# Designing a minibinder against a trigger factor C-terminal domain-containing protein

The target was a bacterial trigger factor C-terminal domain-containing protein.

Target sequence: MISRLSEASKYLQEKINDLSKDKVMPEVIDTILEERFMEKIEPLLTQEDLKMIRDNEDDEKFAENYMIHKVRNYQTLLEETVKEIVTEYITEQE

Starting binder sequence: VSALAAAVFGFLERRNGNESPEFRRWVRAIRRIVAGEEVEEAIEELARLVEESPDMGSSALYLLILVASHFKRRGEERYYRRAKELIKRVL

Computed backbone of the complex, before any changes:
Amino acid sequence: MISRLSEASKYLQEKINDLSKDKVMPEVIDTILEERFMEKIEPLLTQEDLKMIRDNEDDEKFAENYMIHKVRNYQTLLEETVKEIVTEYITEQE
Amino acid sequence: VSALAAAVFGFLERRNGNESPEFRRWVRAIRRIVAGEEVEEAIEELARLVEESPDMGSSALYLLILVASHFKRRGEERYYRRAKELIKRVL
Repeated sequence: MISRLSEASKYLQEKINDLSKDKVMPEVIDTILEERFMEKIEPLLTQEDLKMIRDNEDDEKFAENYMIHKVRNYQTLLEETVKEIVTEYITEQE
Repeated sequence: VSALAAAVFGFLERRNGNESPEFRRWVRAIRRIVAGEEVEEAIEELARLVEESPDMGSSALYLLILVASHFKRRGEERYYRRAKELIKRVL
């Protein structure tokens, strides 16, 4: 069960590196995960929500906790993001 | 601004300090793709990194694959086909 970005990151690092010849840098994996997920979640946030997140960017936990509160299907979208990345990694090599 | 563009700039801001020549090549390729400048040359550079780089090769492949998918989702057929050709070549 993946309910937070940290869990998604851990899963992706394990899965991609198991499928890869050599280790993929964790920072590359995390950055892509975070940006792909934000593509799905930003349209569900108001401009006020986005400003609140931006204004609290120094609090590491604020953004995720705020988005979990505001987006009912947060976990579903996160799991979809992870599945999409793994699927693309596999299928685009075919 | 695409998720790929935001990811690259965020990653660069977080990674401060000494950088290998291979990392600089990787960063430059992504910046070109993001800017829409010399995109095919940039995709080719990622493929060369896959083949040549002990430190960045697998990261370059991961990114090349996700860049291909990015082009596919955007309907950028020429760039998508080039990325696919290069993925097949380096595998």

Every structure and effect described here came from computer prediction, and none was measured.

## Round 1: S59A

Binder S59, in helix 4, made a hydrogen bond to the backbone of target M25 and lay against target V28. Changing it to alanine made predicted binding far weaker, and the starting design was kept.

The variant could not be placed reliably on the target. Alanine is essentially serine without its hydroxyl, so the result suggested that a polar group helped to fasten helix 4 to this target loop.

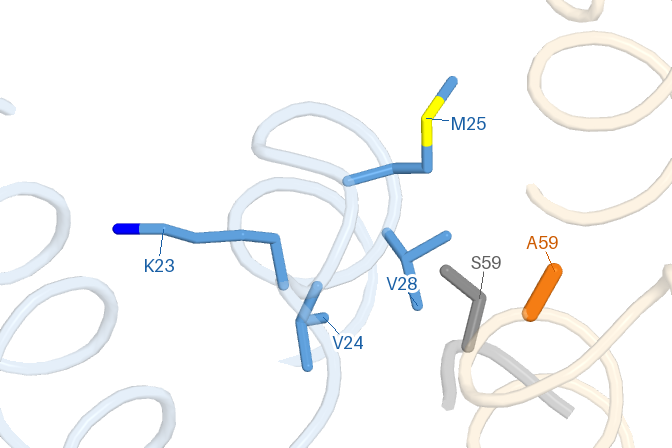
Binder S59A near target K23, V24, M25 and V28, with the old side chain in gray, the new one in orange and target residues in blue. The close-ups each come from a single predicted structure, whose polar contacts are dashed; the text follows the consensus of the predictions, so the two can differ.

## Round 2: S59W

The same binder serine, beside target M25 and V28, became tryptophan. Predicted binding fell sharply, and the change was dropped.

No trustworthy bound arrangement emerged. A serine bonded to the target's backbone sits very close to it, and probably left no room for a large double ring.

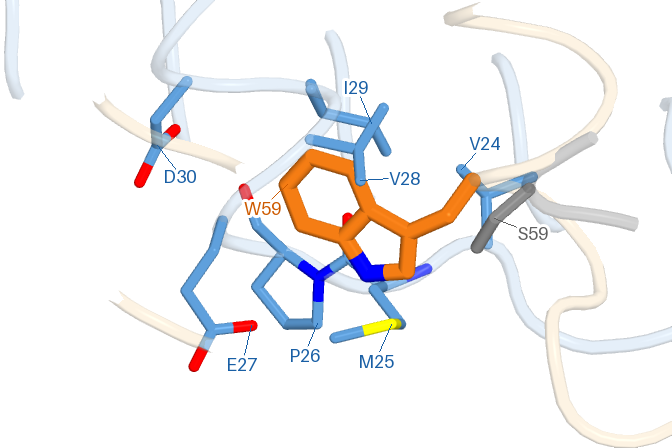
Binder S59W, laid onto the earlier design's pose, beside target residues V24 through D30.

## Round 3: Y62P

Binder Y62, also in helix 4, nestled among target I16, V24, V28, I29, I32, I85 and Y89. With proline in its place, predicted binding was much weaker, so the tyrosine stayed.

The position of this variant on the target was uncertain. Proline could hardly fill the hydrophobic pocket that the aromatic ring had occupied, and it also lacks the backbone NH that a helix needs for regular hydrogen bonding. Either defect could have caused the loss.

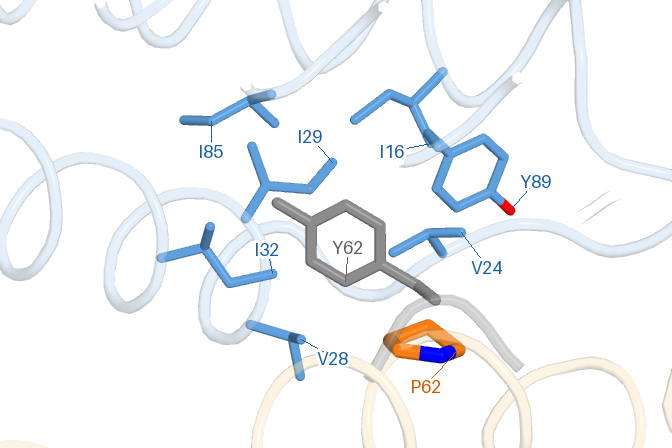
Binder Y62P among target I16, V24, V28, I29, I32, I85 and Y89.

## Round 4: S59L

Leucine replaced binder S59, the hydrogen-bond partner of target M25. The result was far weaker predicted binding, and the starting design remained the best design so far.

Again the complex was poorly defined. Leucine might seem a good neighbor for target M25 and V28, but its side chain is bulkier than serine's and cannot form hydrogen bonds. Hydrophobic neighbors evidently did not guarantee that a hydrophobic residue would fit.

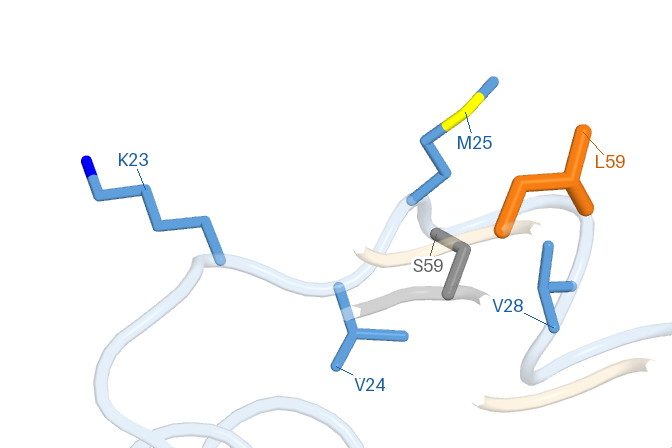
Binder S59L next to target K23, V24, M25 and V28.

## Round 5: F11Q

Binder F11, in helix 1, rested against target E27 and T31, and was changed to glutamine. Predicted binding became stronger, and this variant took over as the best design so far.

Q11 had no consistent partner on the target, but contacts shifted elsewhere. Binder L4 gained target E42 and L50, and binder S59 now lay against target M25. Binder R14 lost its salt bridge to target E34, while binder S58 and L66 lost hydrogen bonds to target D22 and R36, respectively. Removing a bulky ring from a polar patch may have let helix 1 settle differently, which would make the benefit indirect.

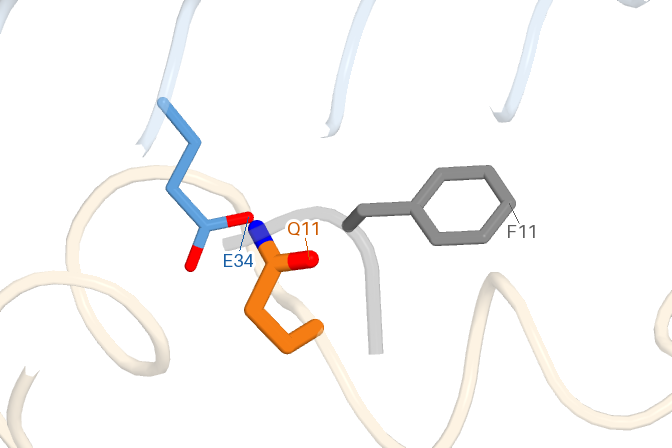
Binder F11Q near target E34, with the old binder laid onto the new pose.

## Round 6: V8Y

In the design carrying Q11, binder V8 of helix 1 touched target M38 and M67. Tyrosine at this position left predicted binding about the same and was not adopted.

Y8 kept target M38 and reached E34 and A63, but no longer met M67. Binder F9 and W26 gained contacts around target V28 and T31, while other interactions disappeared, including a salt bridge from binder R31 to target E35. The site apparently had room for a ring, with gains and losses roughly cancelling.

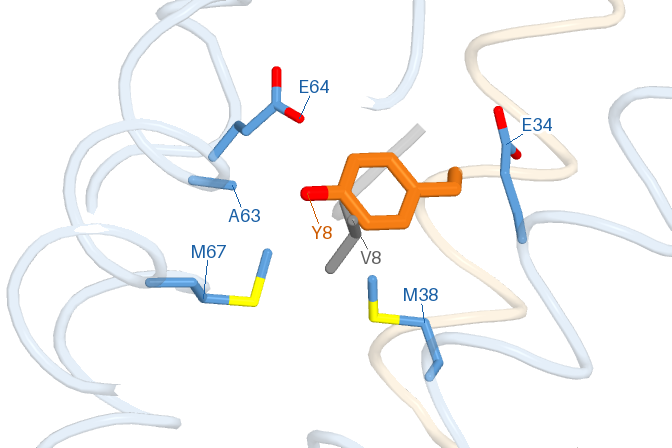
Binder V8Y with target E34, M38, A63, E64 and M67, the old binder laid onto the new pose.

## Round 7: A68Y

Binder A68, in helix 4, only grazed target E92. When it became tyrosine, predicted binding weakened greatly, and alanine was retained.

Y68 lay against target E92 and made a hydrogen bond to it. However, binder Y62 lost target I32 and I85, and binder V8 lost target M38. The larger side chain probably nudged the binder out of position, trading buried hydrophobic contacts for a polar one at the edge.

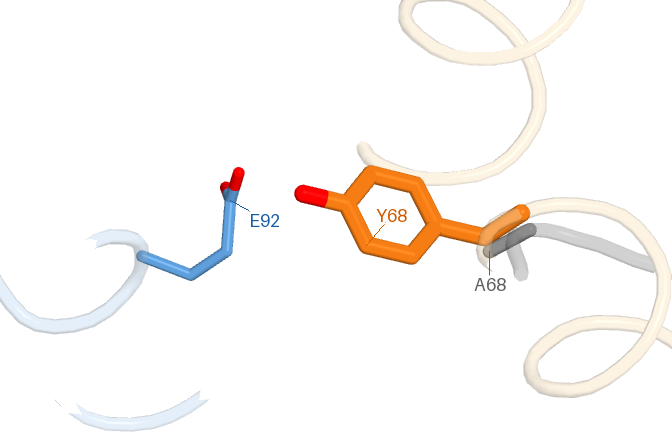
Binder A68Y beside target E92, with the old binder laid onto the new pose.

## Round 8: V1E

V1, at the binder's N-terminus, had only a marginal contact with target E42. A change to glutamate made no real difference to predicted binding, and the best design so far stood.

E1 formed no lasting contact with the target, while binder F23 gained one with target M25. A mobile chain end could presumably turn its new negative charge toward water and away from the acidic target surface.

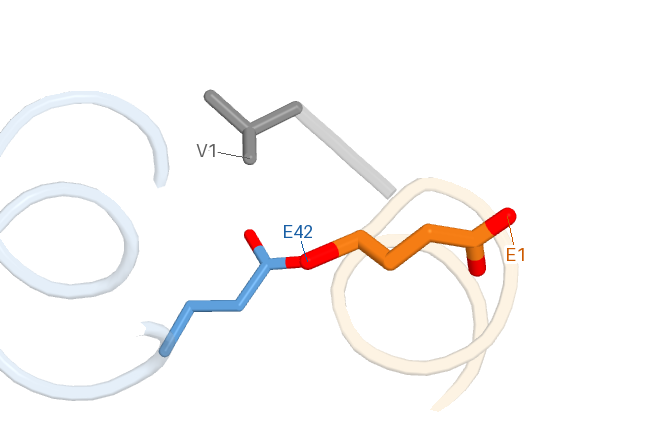
Binder V1E near target E42, with the old binder laid onto the new pose.

## Round 9: A5V

Binder A5, in helix 1, sat against target M38 and was enlarged to valine. This variant had weaker predicted binding and was set aside.

Despite its extra carbons, V5 did not hold on to target M38 or find another steady partner. Valine branches close to the backbone and favors helices less than alanine does, so it may have disturbed the close approach of helix 1.

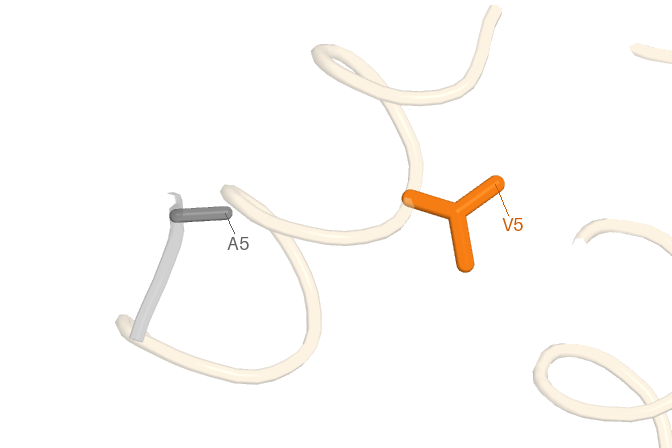
Binder A5V, with the old binder laid onto the new pose and no target residue close enough to be drawn.

## Round 10: M56V

Binder M56, in the loop before helix 4, brushed target M25. Substituting valine brought a large drop in predicted binding, so methionine stayed.

V56 had no regular contact with the target. Farther away, binder I65, R73 and Y80 lost their close contacts with target E88, R36 and E92, respectively. The light touch of M56 alone did not explain so large an effect. Perhaps the shorter, branched side chain altered the loop and with it the placement of helix 4.

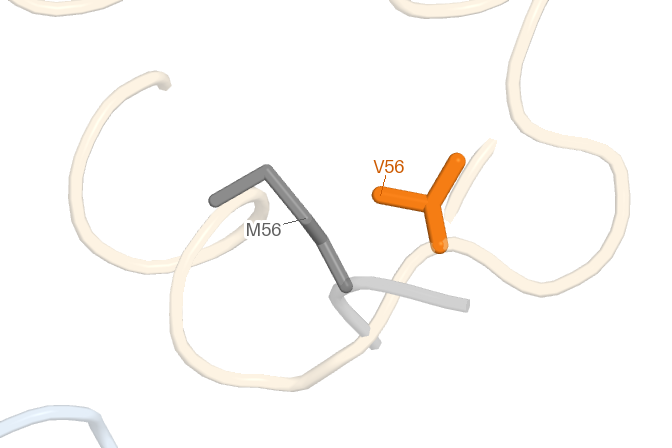
Binder M56V, with the old binder laid onto the new pose and no target residue within drawing range.

## Round 11: S59Q

In the best design so far, binder S59 both touched target M25 and bonded to its backbone. Glutamine here made predicted binding far weaker and was not carried forward.

Q59 made hydrogen bonds to the backbones of target K23 and M25 and lay against V24, M25 and V28. Binder R15 also gained a salt bridge to target D30. Meanwhile, binder S58 lost a backbone hydrogen bond to target D22, and binder Y80 lost its close contact with target E92. Hydrogen bonding at position 59 was thus not enough, and a likely inference was that the side chain also had to be short.

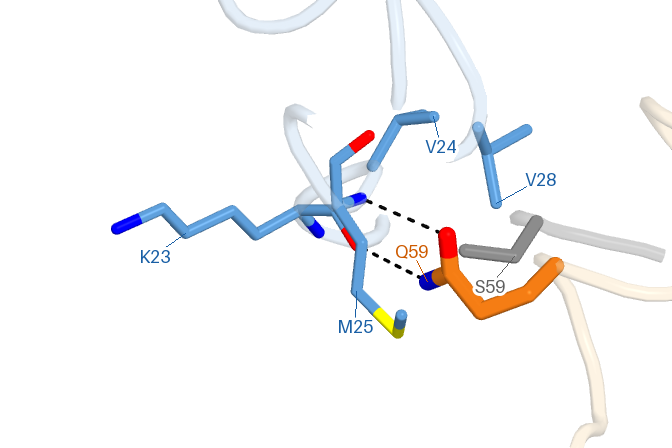
Binder S59Q against target K23, V24, M25 and V28.

## Round 12: A68H

Histidine replaced binder A68, which had lain just within reach of target E92. Predicted binding was much weaker, and the change was discarded.

This variant found no dependable position on the target. Histidine can pair with glutamate, but like tyrosine it put a ring where only a methyl group had been. Together the two results pointed to limited room at position 68.

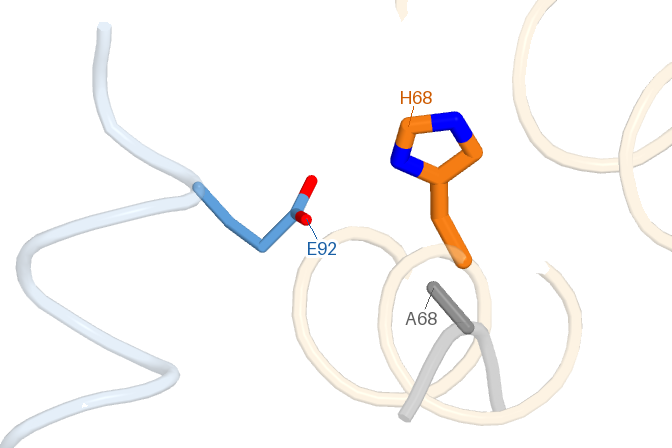
Binder A68H close to target E92.

## Round 13: S59V

Binder S59, set against target M25 and bonded to its backbone, was changed to valine. A steep fall in predicted binding followed, leaving the best design so far unchanged.

The bound arrangement was too uncertain for its contacts to be read. Valine is fairly small, but it is wider than serine and has no hydroxyl, so it probably suited neither the space nor the polar backbone facing it.

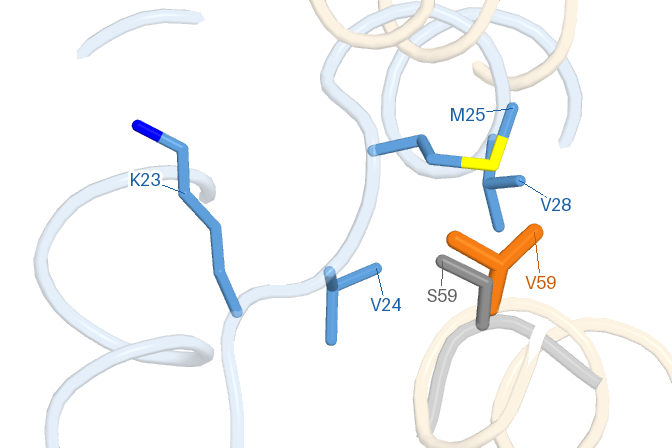
Binder S59V, laid onto the earlier design's pose, near target K23, V24, M25 and V28.

## Round 14: V1H

Binder V1, with its faint contact to target E42, became histidine. Predicted binding weakened, and valine was kept.

H1 had no stable partner on the target. Binder V8 lost target M38, and binder R73 lost a salt bridge to target E88. These losses may have reflected a small shift of the binder, but the contacts did not reveal why histidine would cause one when glutamate had been tolerated.

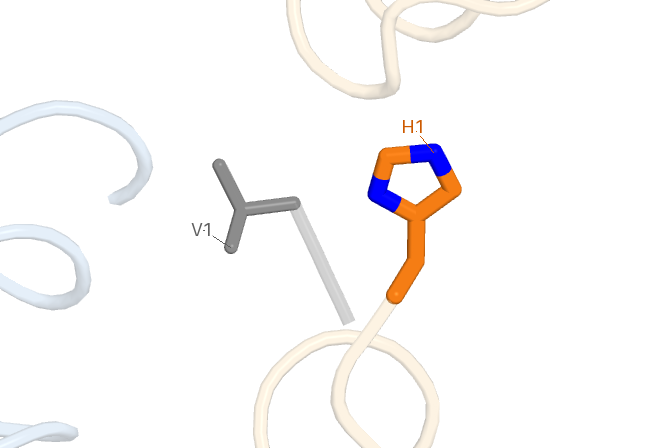
Binder V1H, with the old binder laid onto the new pose and no target residue near enough to show.

## Round 15: S59Y

Tyrosine took the place of binder S59 next to target M25. It left predicted binding far weaker, and serine was retained.

No convincing placement on the target was found. Tyrosine has a hydroxyl, but carries it at the far end of a rigid ring, probably well beyond the spot that serine's hydroxyl had occupied.

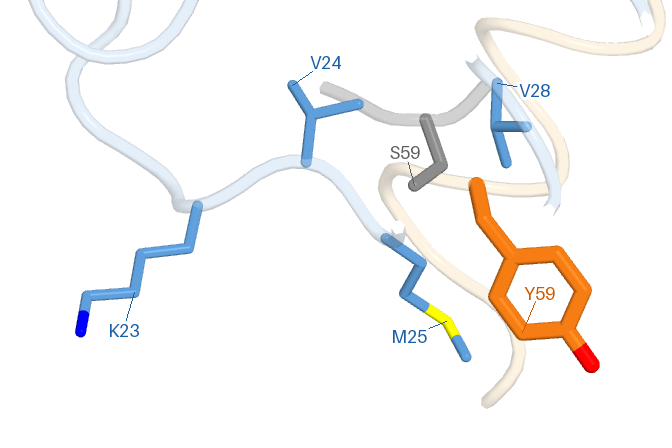
Binder S59Y beside target K23, V24, M25 and V28.

## Round 16: V34F

Binder V34, in helix 2, only skimmed target E35. With phenylalanine there, predicted binding grew stronger, and the change was kept alongside Q11.

F34 lay against target I32, E35 and R36. Binder S58 regained its hydrogen bond to the backbone of target D22, although binder S59, I65 and L66 lost close contacts with target M25, E88 and R36, respectively. The ring probably filled space that valine could not reach, covering an isoleucine and the nonpolar stems of two charged side chains.

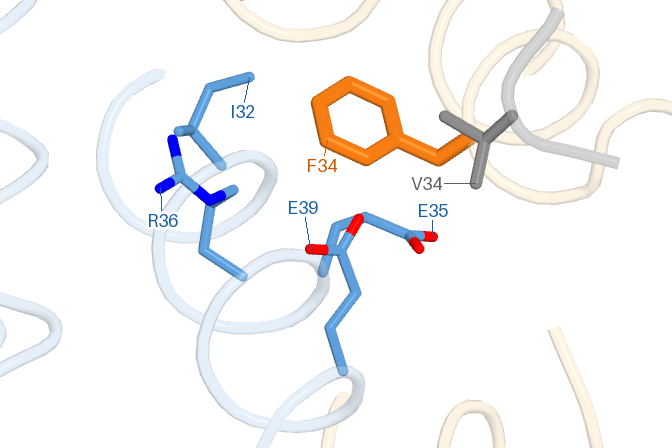
Binder V34F with target I32, E35, R36 and E39.

## The final design

The best design overall carried F11Q and V34F, and its predicted binding was far stronger than that of the starting design. Its interface was modelled with confidence, and here binder Q11 made a hydrogen bond to the backbone of target E60.

Final binder sequence: VSALAAAVFGQLERRNGNESPEFRRWVRAIRRIFAGEEVEEAIEELARLVEESPDMGSSALYLLILVASHFKRRGEERYYRRAKELIKRVL

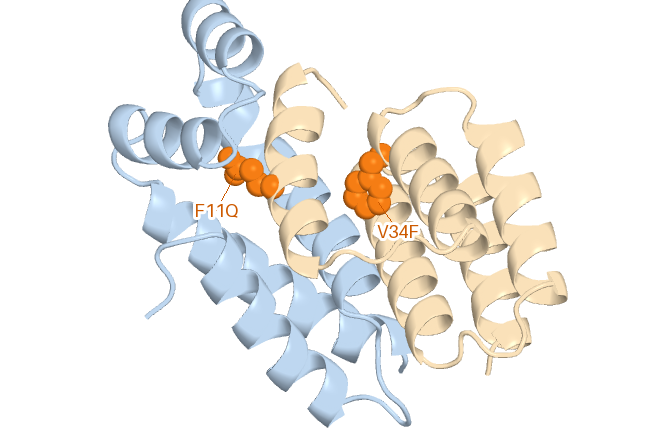
The final complex, with the target in pale blue, the binder in pale orange and the side chains that differ from the start as orange spheres.

## What this target wants from a binder

The predictions favor an interface built around binder helix 4. Y62 filled the hydrophobic pocket that includes target I16, V28, I32, I85 and Y89, with binder L63, I65 and L66 close by. A large aromatic residue appears to suit that pocket, though only proline was tried against it. At binder position 59, the predictions strongly favor serine, probably because it is both short and able to bond to the backbone of target M25.

On the flanks, they favor phenylalanine over valine at binder position 34 and glutamine over phenylalanine at 11. Binder L4 and V8 supplied hydrophobic contacts around target M38 and M67. Acidic target residues E34, E35, E39, E88 and E92 were met by binder R31, S69, K72, R73, Y80 and K84, a plausible match of positive charges and hydrogen-bond donors that no change tested directly.

The predictions argue against bulky or nonpolar replacements at binder position 59, proline at 62, rings at 68, valine at 5 or 56, and histidine at 1. They favor added bulk only where there is space for it, since a new local contact did not help when the established interface gave way around it.